# Swaps in a minibinder against a HigA family antidote protein

The target was an addiction module antidote protein of the HigA family, from Pseudomonadota.

Target sequence, possibly a single domain: MSREVALVHPGEILLKDWLEPLGISQYALANAIGVPRRRINEIVRGQRAISADTATRLGAFFDVDAQGWLALQAWGIG

Starting binder sequence: MEELIKEFNELLEEIKEYAAFDPPAEEMAKWVIRFLKKAAKAALNSKSSEEEKKEALRKLIEVAKRWKNRFKILRELAKSQ

Predicted starting complex, target first:
């Protein structure tokens, strides 16, 4: 019931809610924000947390507050 | 296209309504709505074909529906506290 919502990883949100609807590949995102492609892949797969540095870069790329990524992580990390 | 835009905007209003139970939820909803509006604007202003623009907007509508449901569930959990 509520476990899926409470445990939704921010990487899944990045992939399903942001990258896929916009047609942005993980490679294109990594290149645009200046991080290794592996870092984006690990985040999307739920194997790496979104660091403050990555949240700042995502915020700049998407033109949204970086704090949203960090708040989302606080909600979704079990 | 006009019907898709109307549906999208209605979903954004619902997200605001479902998130109103708690100030942190309201702030998250503002962040989500800001992103969805920017993404929709970018899709509609792209050089893509009309059908590609509609498909992009349909995908954003699905995202908006997921966020509406997430806030609905969070509101219900807050009530059980």
């Amino acid at each position: 019931m509520s476990r899926e919502v409470a445990l939704v990883h921010p990487g899944e949100i990045l992939l399903k809610d942001w990258l896929e609807p916009l047609g942005i590949s993980q490679y294109a995102l990594a290149n645009a924000i200046g991080v290794p492609r592996r870092r984006i892949n690990e985040i999307v797969r739920g194997q790496r947390a979104i660091s403050a540095d990555t949240a700042t870069r995502l915020g700049a790329f998407f033109d949204v507050d970086a704090q949203g990524w960090l708040a989302l992580q606080a909600w979704g990390i079990g | 296209m006009e019907e898709l835009i109307k549906e999208f905007n209605e979903l954004l209003e619902e997200i605001k309504e479902y998130a109103a139970f708690d100030p942190p939820a309201e702030e998250m909803a503002k962040w989500v709505i800001r992103f969805l509006k920017k993404a929709a604007k970018a899709a509609l202003n792209s050089k893509s074909s009309e059908e590609e623009k509609k498909e992009a907007l349909r995908k954003l509508i699905e995202v908006a529906k997921r966020w509406k449901n997430r806030f609905k569930i969070l509101r219900e959990l807050a009530k059980s506290q």

All structures were computed rather than measured, as was every verdict on whether a swap strengthened, weakened or preserved binding.

## Variant 1: R66E

Swapping the binder's R66 for glutamate had a negative predicted effect. From helix 3, the arginine had formed a salt bridge with target D17 and a hydrogen bond to the backbone of target K16. Glutamate can supply neither, which may explain why the variant had no reliable placement.

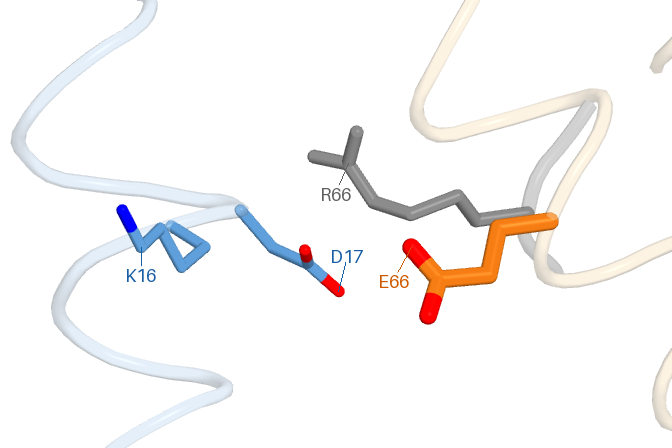
R66E beside target K16 and D17, with the old side chain gray, the new one orange and target residues blue. In every panel, a dashed line is a polar contact in that particular model; the discussion ignores those that don't recur across predictions.

## Variant 2: R70L

R70L left predicted binding about the same and was not kept. Binder R70, in helix 3, had touched target I13 and paired with target D17. That salt bridge seemed dispensable, although the leucine variant's position on the target was uncertain.

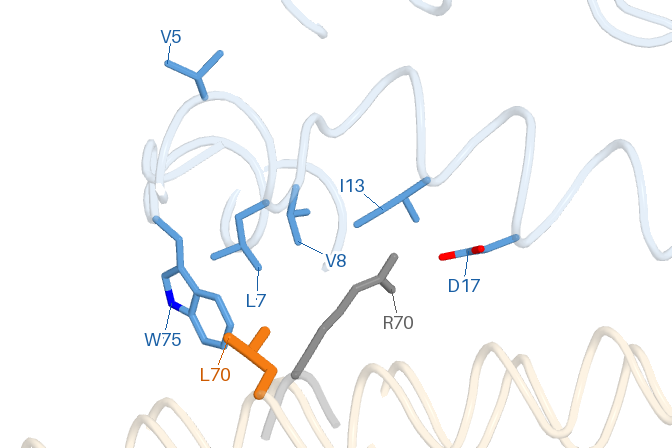
R70L with target V8, I13, D17 and nearby residues.

## Variant 3: F35Q

With F35Q, the design was less likely to bind, by the model. Binder F35, in helix 2, had rested against target W18 and L22. No dependable arrangement emerged for glutamine, whose polar amide probably suited this hydrophobic patch poorly.

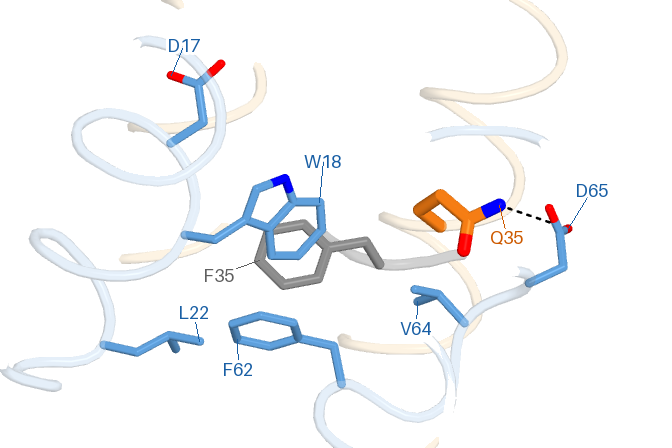
F35Q among target residues including W18, L22 and V64.

## Variant 4: F71L

The predicted effect of F71L was roughly neutral, so the starting design remained the running best. Binder F71, in helix 3, had leaned on target W75. Leucine's contacts could not be established, but the outcome suggested that an aromatic ring was not essential here.

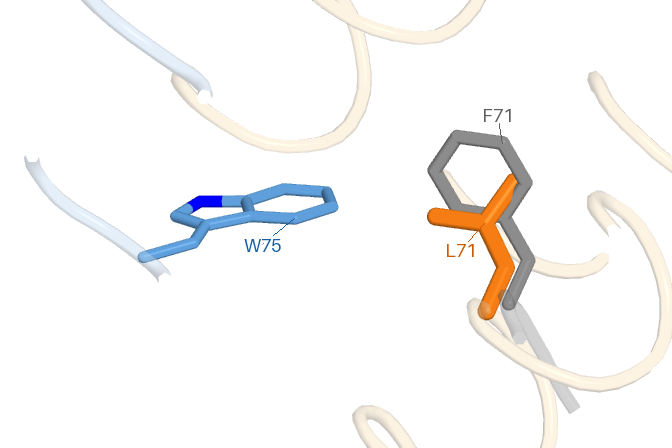
F71L beside target W75.

## Variant 5: F71M and L74A

Together, F71M and L74A had a positive predicted effect, and both entered the running best. These helix 3 positions touched target W75 before and after the swaps. A flexible methionine and a small alanine may have accommodated its bulky ring better, but neither swap could be credited alone.

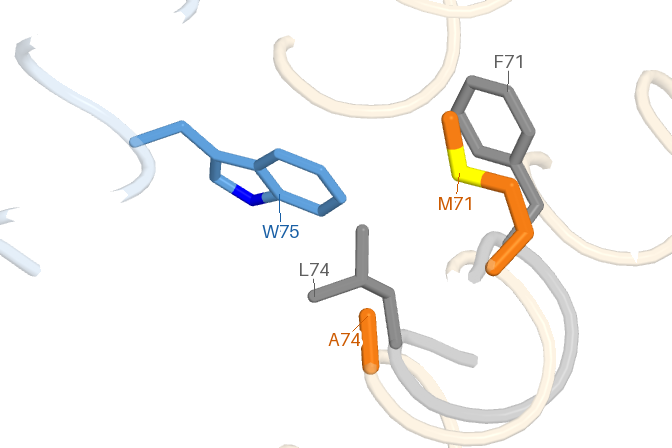
F71M and L74A beside target W75.

## Variant 6: W31K

By the model, W31K made binding far less likely. Binder W31, in helix 2, had nestled among target W18, V64, D65, G68, W69 and L72, with a hydrogen bond to the D65 backbone. A slender, charged lysine presumably could not replace the broad ring in this largely nonpolar site, and the modelled complex became uncertain.

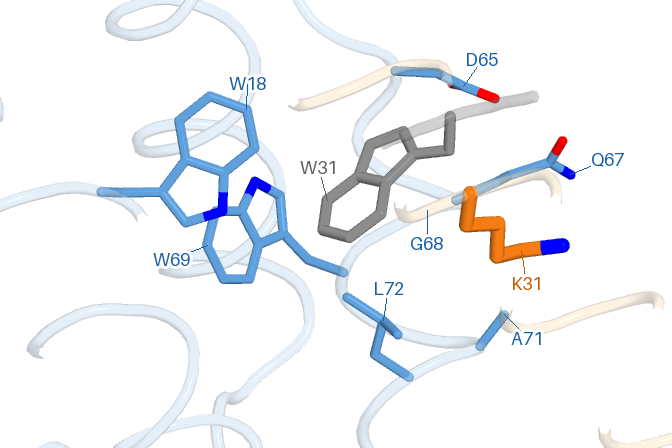
W31K among target residues including W18, D65, G68, W69 and L72.

## Variant 7: K59I and V63L

Pairing K59I with V63L had a strongly negative predicted effect. Both original helix 3 residues had met target P21, and binder V63 had also touched target D17. The variant could not be placed reliably, leaving open whether lost charge, crowding or something else was responsible.

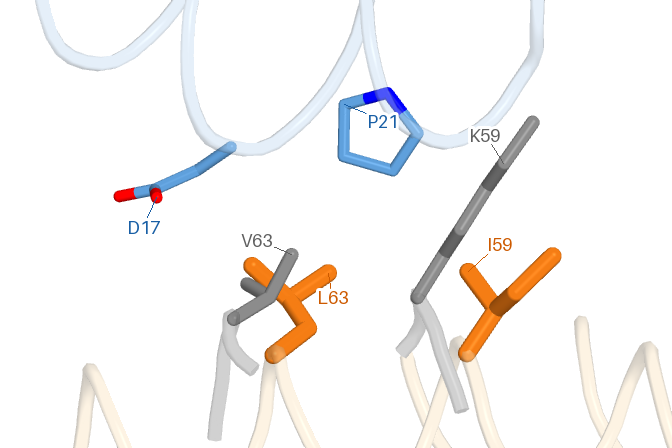
K59I and V63L beside target D17 and P21.

## Variant 8: F35E and A74K

The design carrying F35E and A74K was far less likely to bind, by the model. Binder F35 had covered target W18 and L22, while binder A74 had adjoined target W75. Placing charges at both nonpolar contacts was plausibly costly, but no trustworthy structure emerged and the swaps' shares could not be separated.

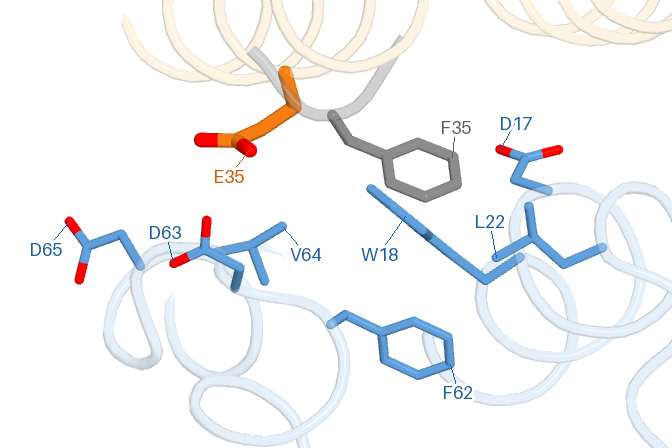
F35E among target residues including W18, L22, D63 and V64.

## Variant 9: F35T

For F35T, the predicted effect was negative. The binder's contacts with target W18 and L22 gave way to an uncertain arrangement. Like glutamine and glutamate, threonine lacks phenylalanine's broad hydrophobic face, which this patch appeared to favor.

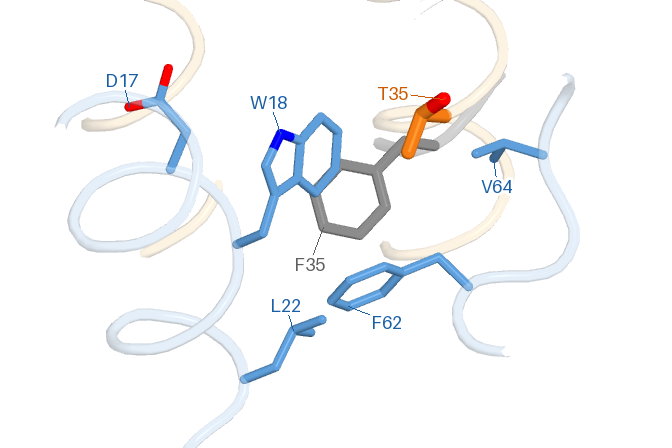
F35T with target D17, W18, L22, F62 and V64.

## Variant 10: P24Q

P24Q made the design more likely to bind, by the model, and was carried forward. The proline, early in helix 2, had made no consistent target contact, and glutamine only grazed target A71 and W75. Such faint contact hardly explained the gain; removing proline's backbone constraint may have contributed.

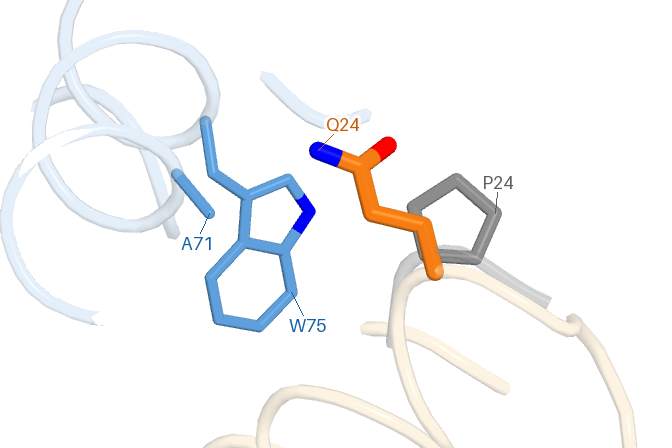
P24Q near target A71 and W75.

## Variant 11: R66H

A large negative predicted effect followed R66H. In the running best, binder R66 still engaged target D17 and the backbone of target K16. Histidine, shorter and usually neutral, probably could not maintain those links, though its placement was unresolved.

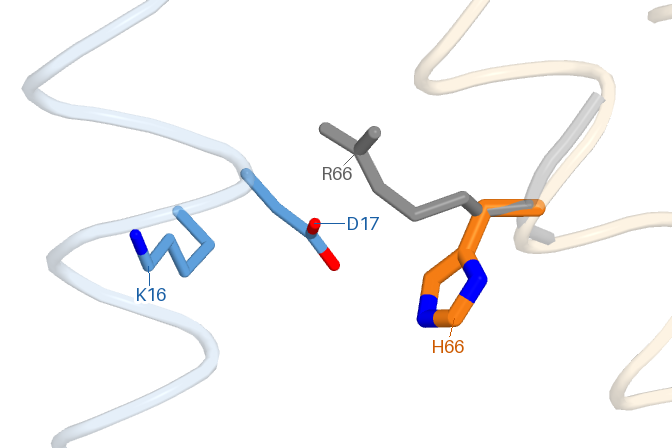
R66H beside target K16 and D17.

## Variant 12: R66N

R66N lowered the modelled likelihood of binding. The binder's asparagine only brushed target D17, losing both the salt bridge and the hydrogen bond to the target K16 backbone. Polarity alone seemed a poor substitute for arginine's reach and charge.

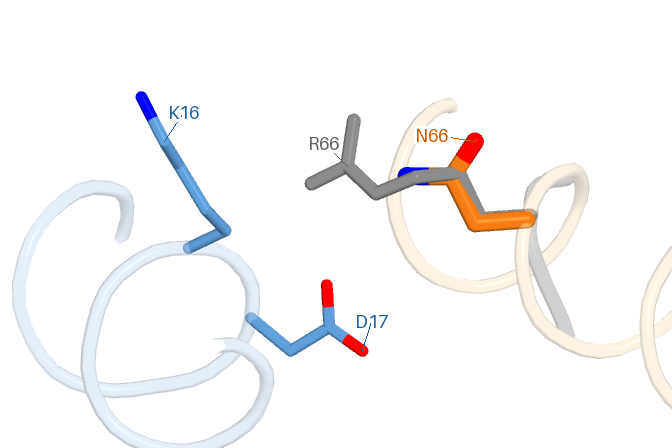
R66N beside target K16 and D17.

## Variant 13: V32M

The predicted effect of V32M was strongly positive, and this variant became the running best. Valine at this helix 2 position had lacked a steady target contact, whereas the longer methionine reached target W18, probably extending the hydrophobic interface.

Neighboring contacts shifted too. Binder Q24 settled against target W75, and binder F35 gained contact with target V64. Binder R34 exchanged a hydrogen bond to the target D63 backbone for a salt bridge with target D65, while binder W31 lost its packing against target V64 and D65. Some of the gain may have come from this rearrangement.

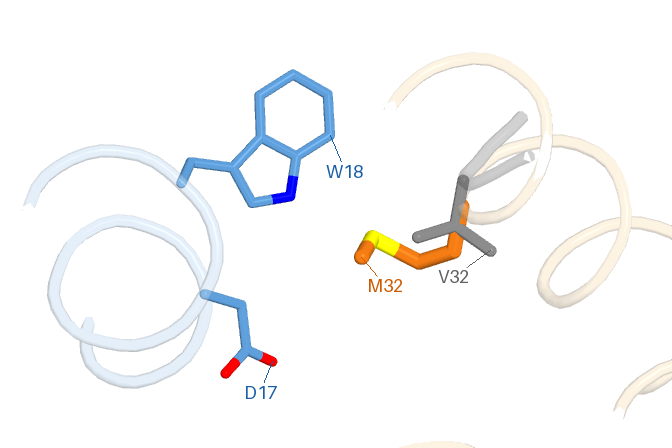
V32M beside target D17 and W18.

## Variant 14: Q24M and R70N

Combined, Q24M and R70N made binding less likely, by the model. Binder position 24 stayed against target W75. At binder position 70, contact with target V8 and the salt bridge to target D17 were replaced by contact with target L7. The lost bridge was a possible cause, but R70L had been about neutral in the starting design, so Q24M could not be excluded.

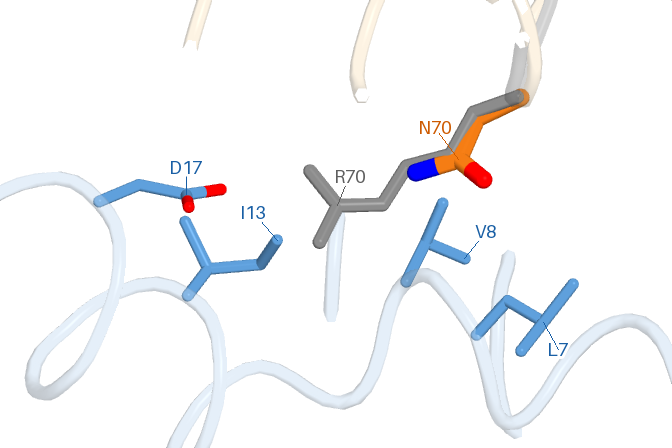
R70N with target L7, V8, I13 and D17.

## Variant 15: R66Y

R66Y had a sharply negative predicted effect. The binder no longer had a well-defined position on the target. Like the other replacements here, tyrosine lacks the long, positively charged side chain that had linked target D17 and the K16 backbone, the likeliest shared explanation.

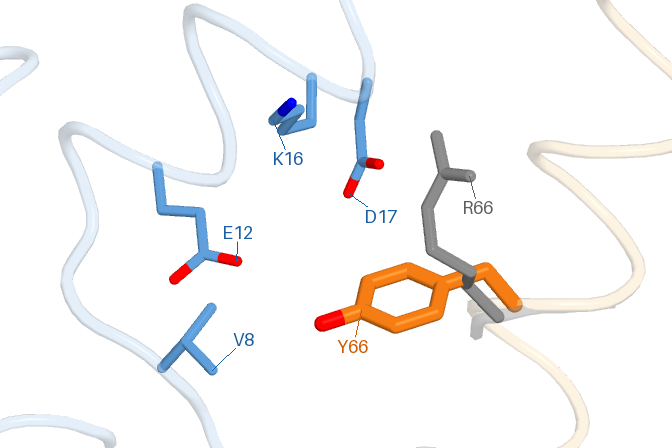
R66Y with target V8, E12, K16 and D17.

## Variant 16: M28I

With M28I, the predicted effect was positive, and the swap joined the running best. The helix 2 methionine had touched target L72 and W75; isoleucine kept both and added target A71. Its compact, branched shape may have fitted this nonpolar surface more snugly.

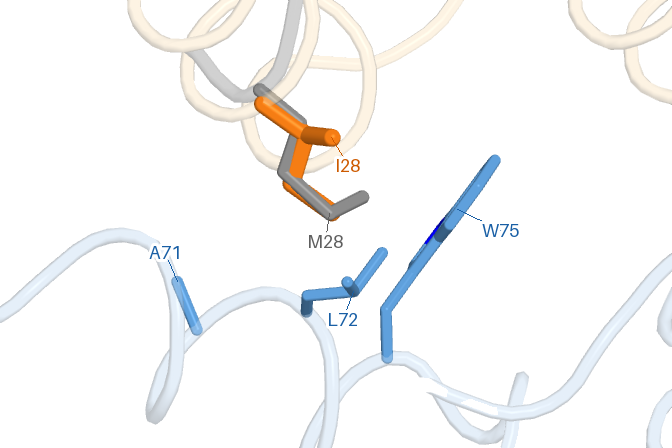
M28I beside target A71, L72 and W75.

## Variant 17: I28Y

I28Y left the design far less likely to bind, by the model, and isoleucine was retained. Tyrosine still met target A71, L72 and W75 and added a hydrogen bond to the A71 backbone, while binder W31 regained target V64. These contacts did not explain the loss, though the larger ring may have strained the fit.

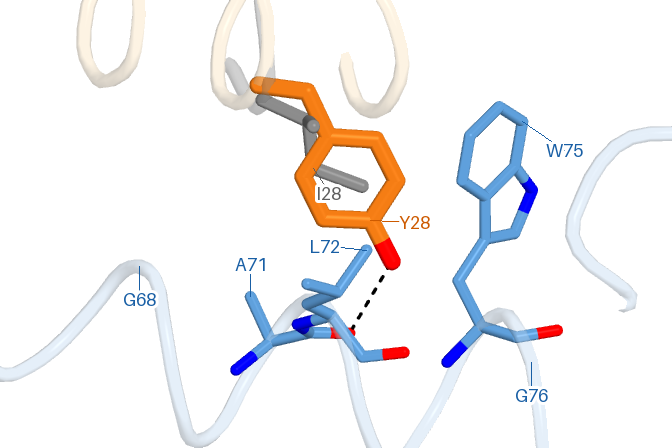
I28Y among target residues including A71, L72 and W75.

## The final design

The overall best carried P24Q, M28I, V32M, F71M and L74A. By the model, it was far more likely to bind than the starting design, and its interface was predicted with confidence.

Final binder sequence: MEELIKEFNELLEEIKEYAAFDPQAEEIAKWMIRFLKKAAKAALNSKSSEEEKKEALRKLIEVAKRWKNRMKIARELAKSQ

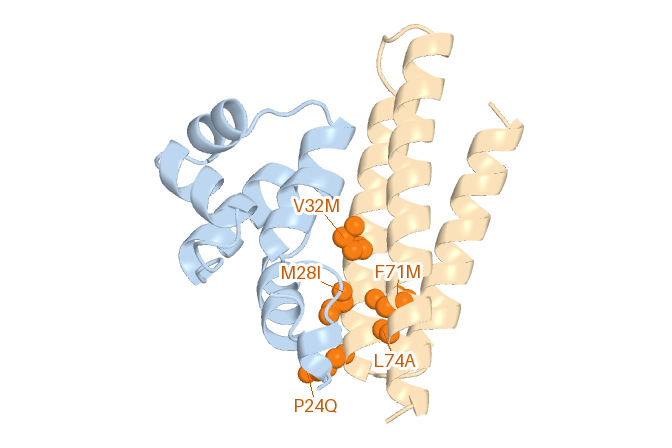
The whole final complex, with the target pale blue, the binder pale orange and side chains that differ from the start as orange spheres.

## What the predictions favored

On binder helix 2, the predictions favored well-fitted hydrophobic side chains: isoleucine at 28 against target A71, L72 and W75, tryptophan at 31 against target W18 and W69, methionine at 32 reaching target W18, and phenylalanine at 35 over target W18, L22 and V64. Glutamine was preferred to proline at 24. Binder R34 and K38 paired with target D65 and D63, respectively, but were never varied.

On helix 3, arginine at 66, engaging target K16 and D17, outperformed every replacement tried. Binder R70 and W67 also met target D17, though the evidence for R70 was mixed and W67 went untested. Beside target W75, binder M71 and A74 were favored as a pair.

The predictions argued against lysine at binder position 31, polar or charged residues at 35, tyrosine at 28, replacing R66, and the pairs K59I with V63L and Q24M with R70N.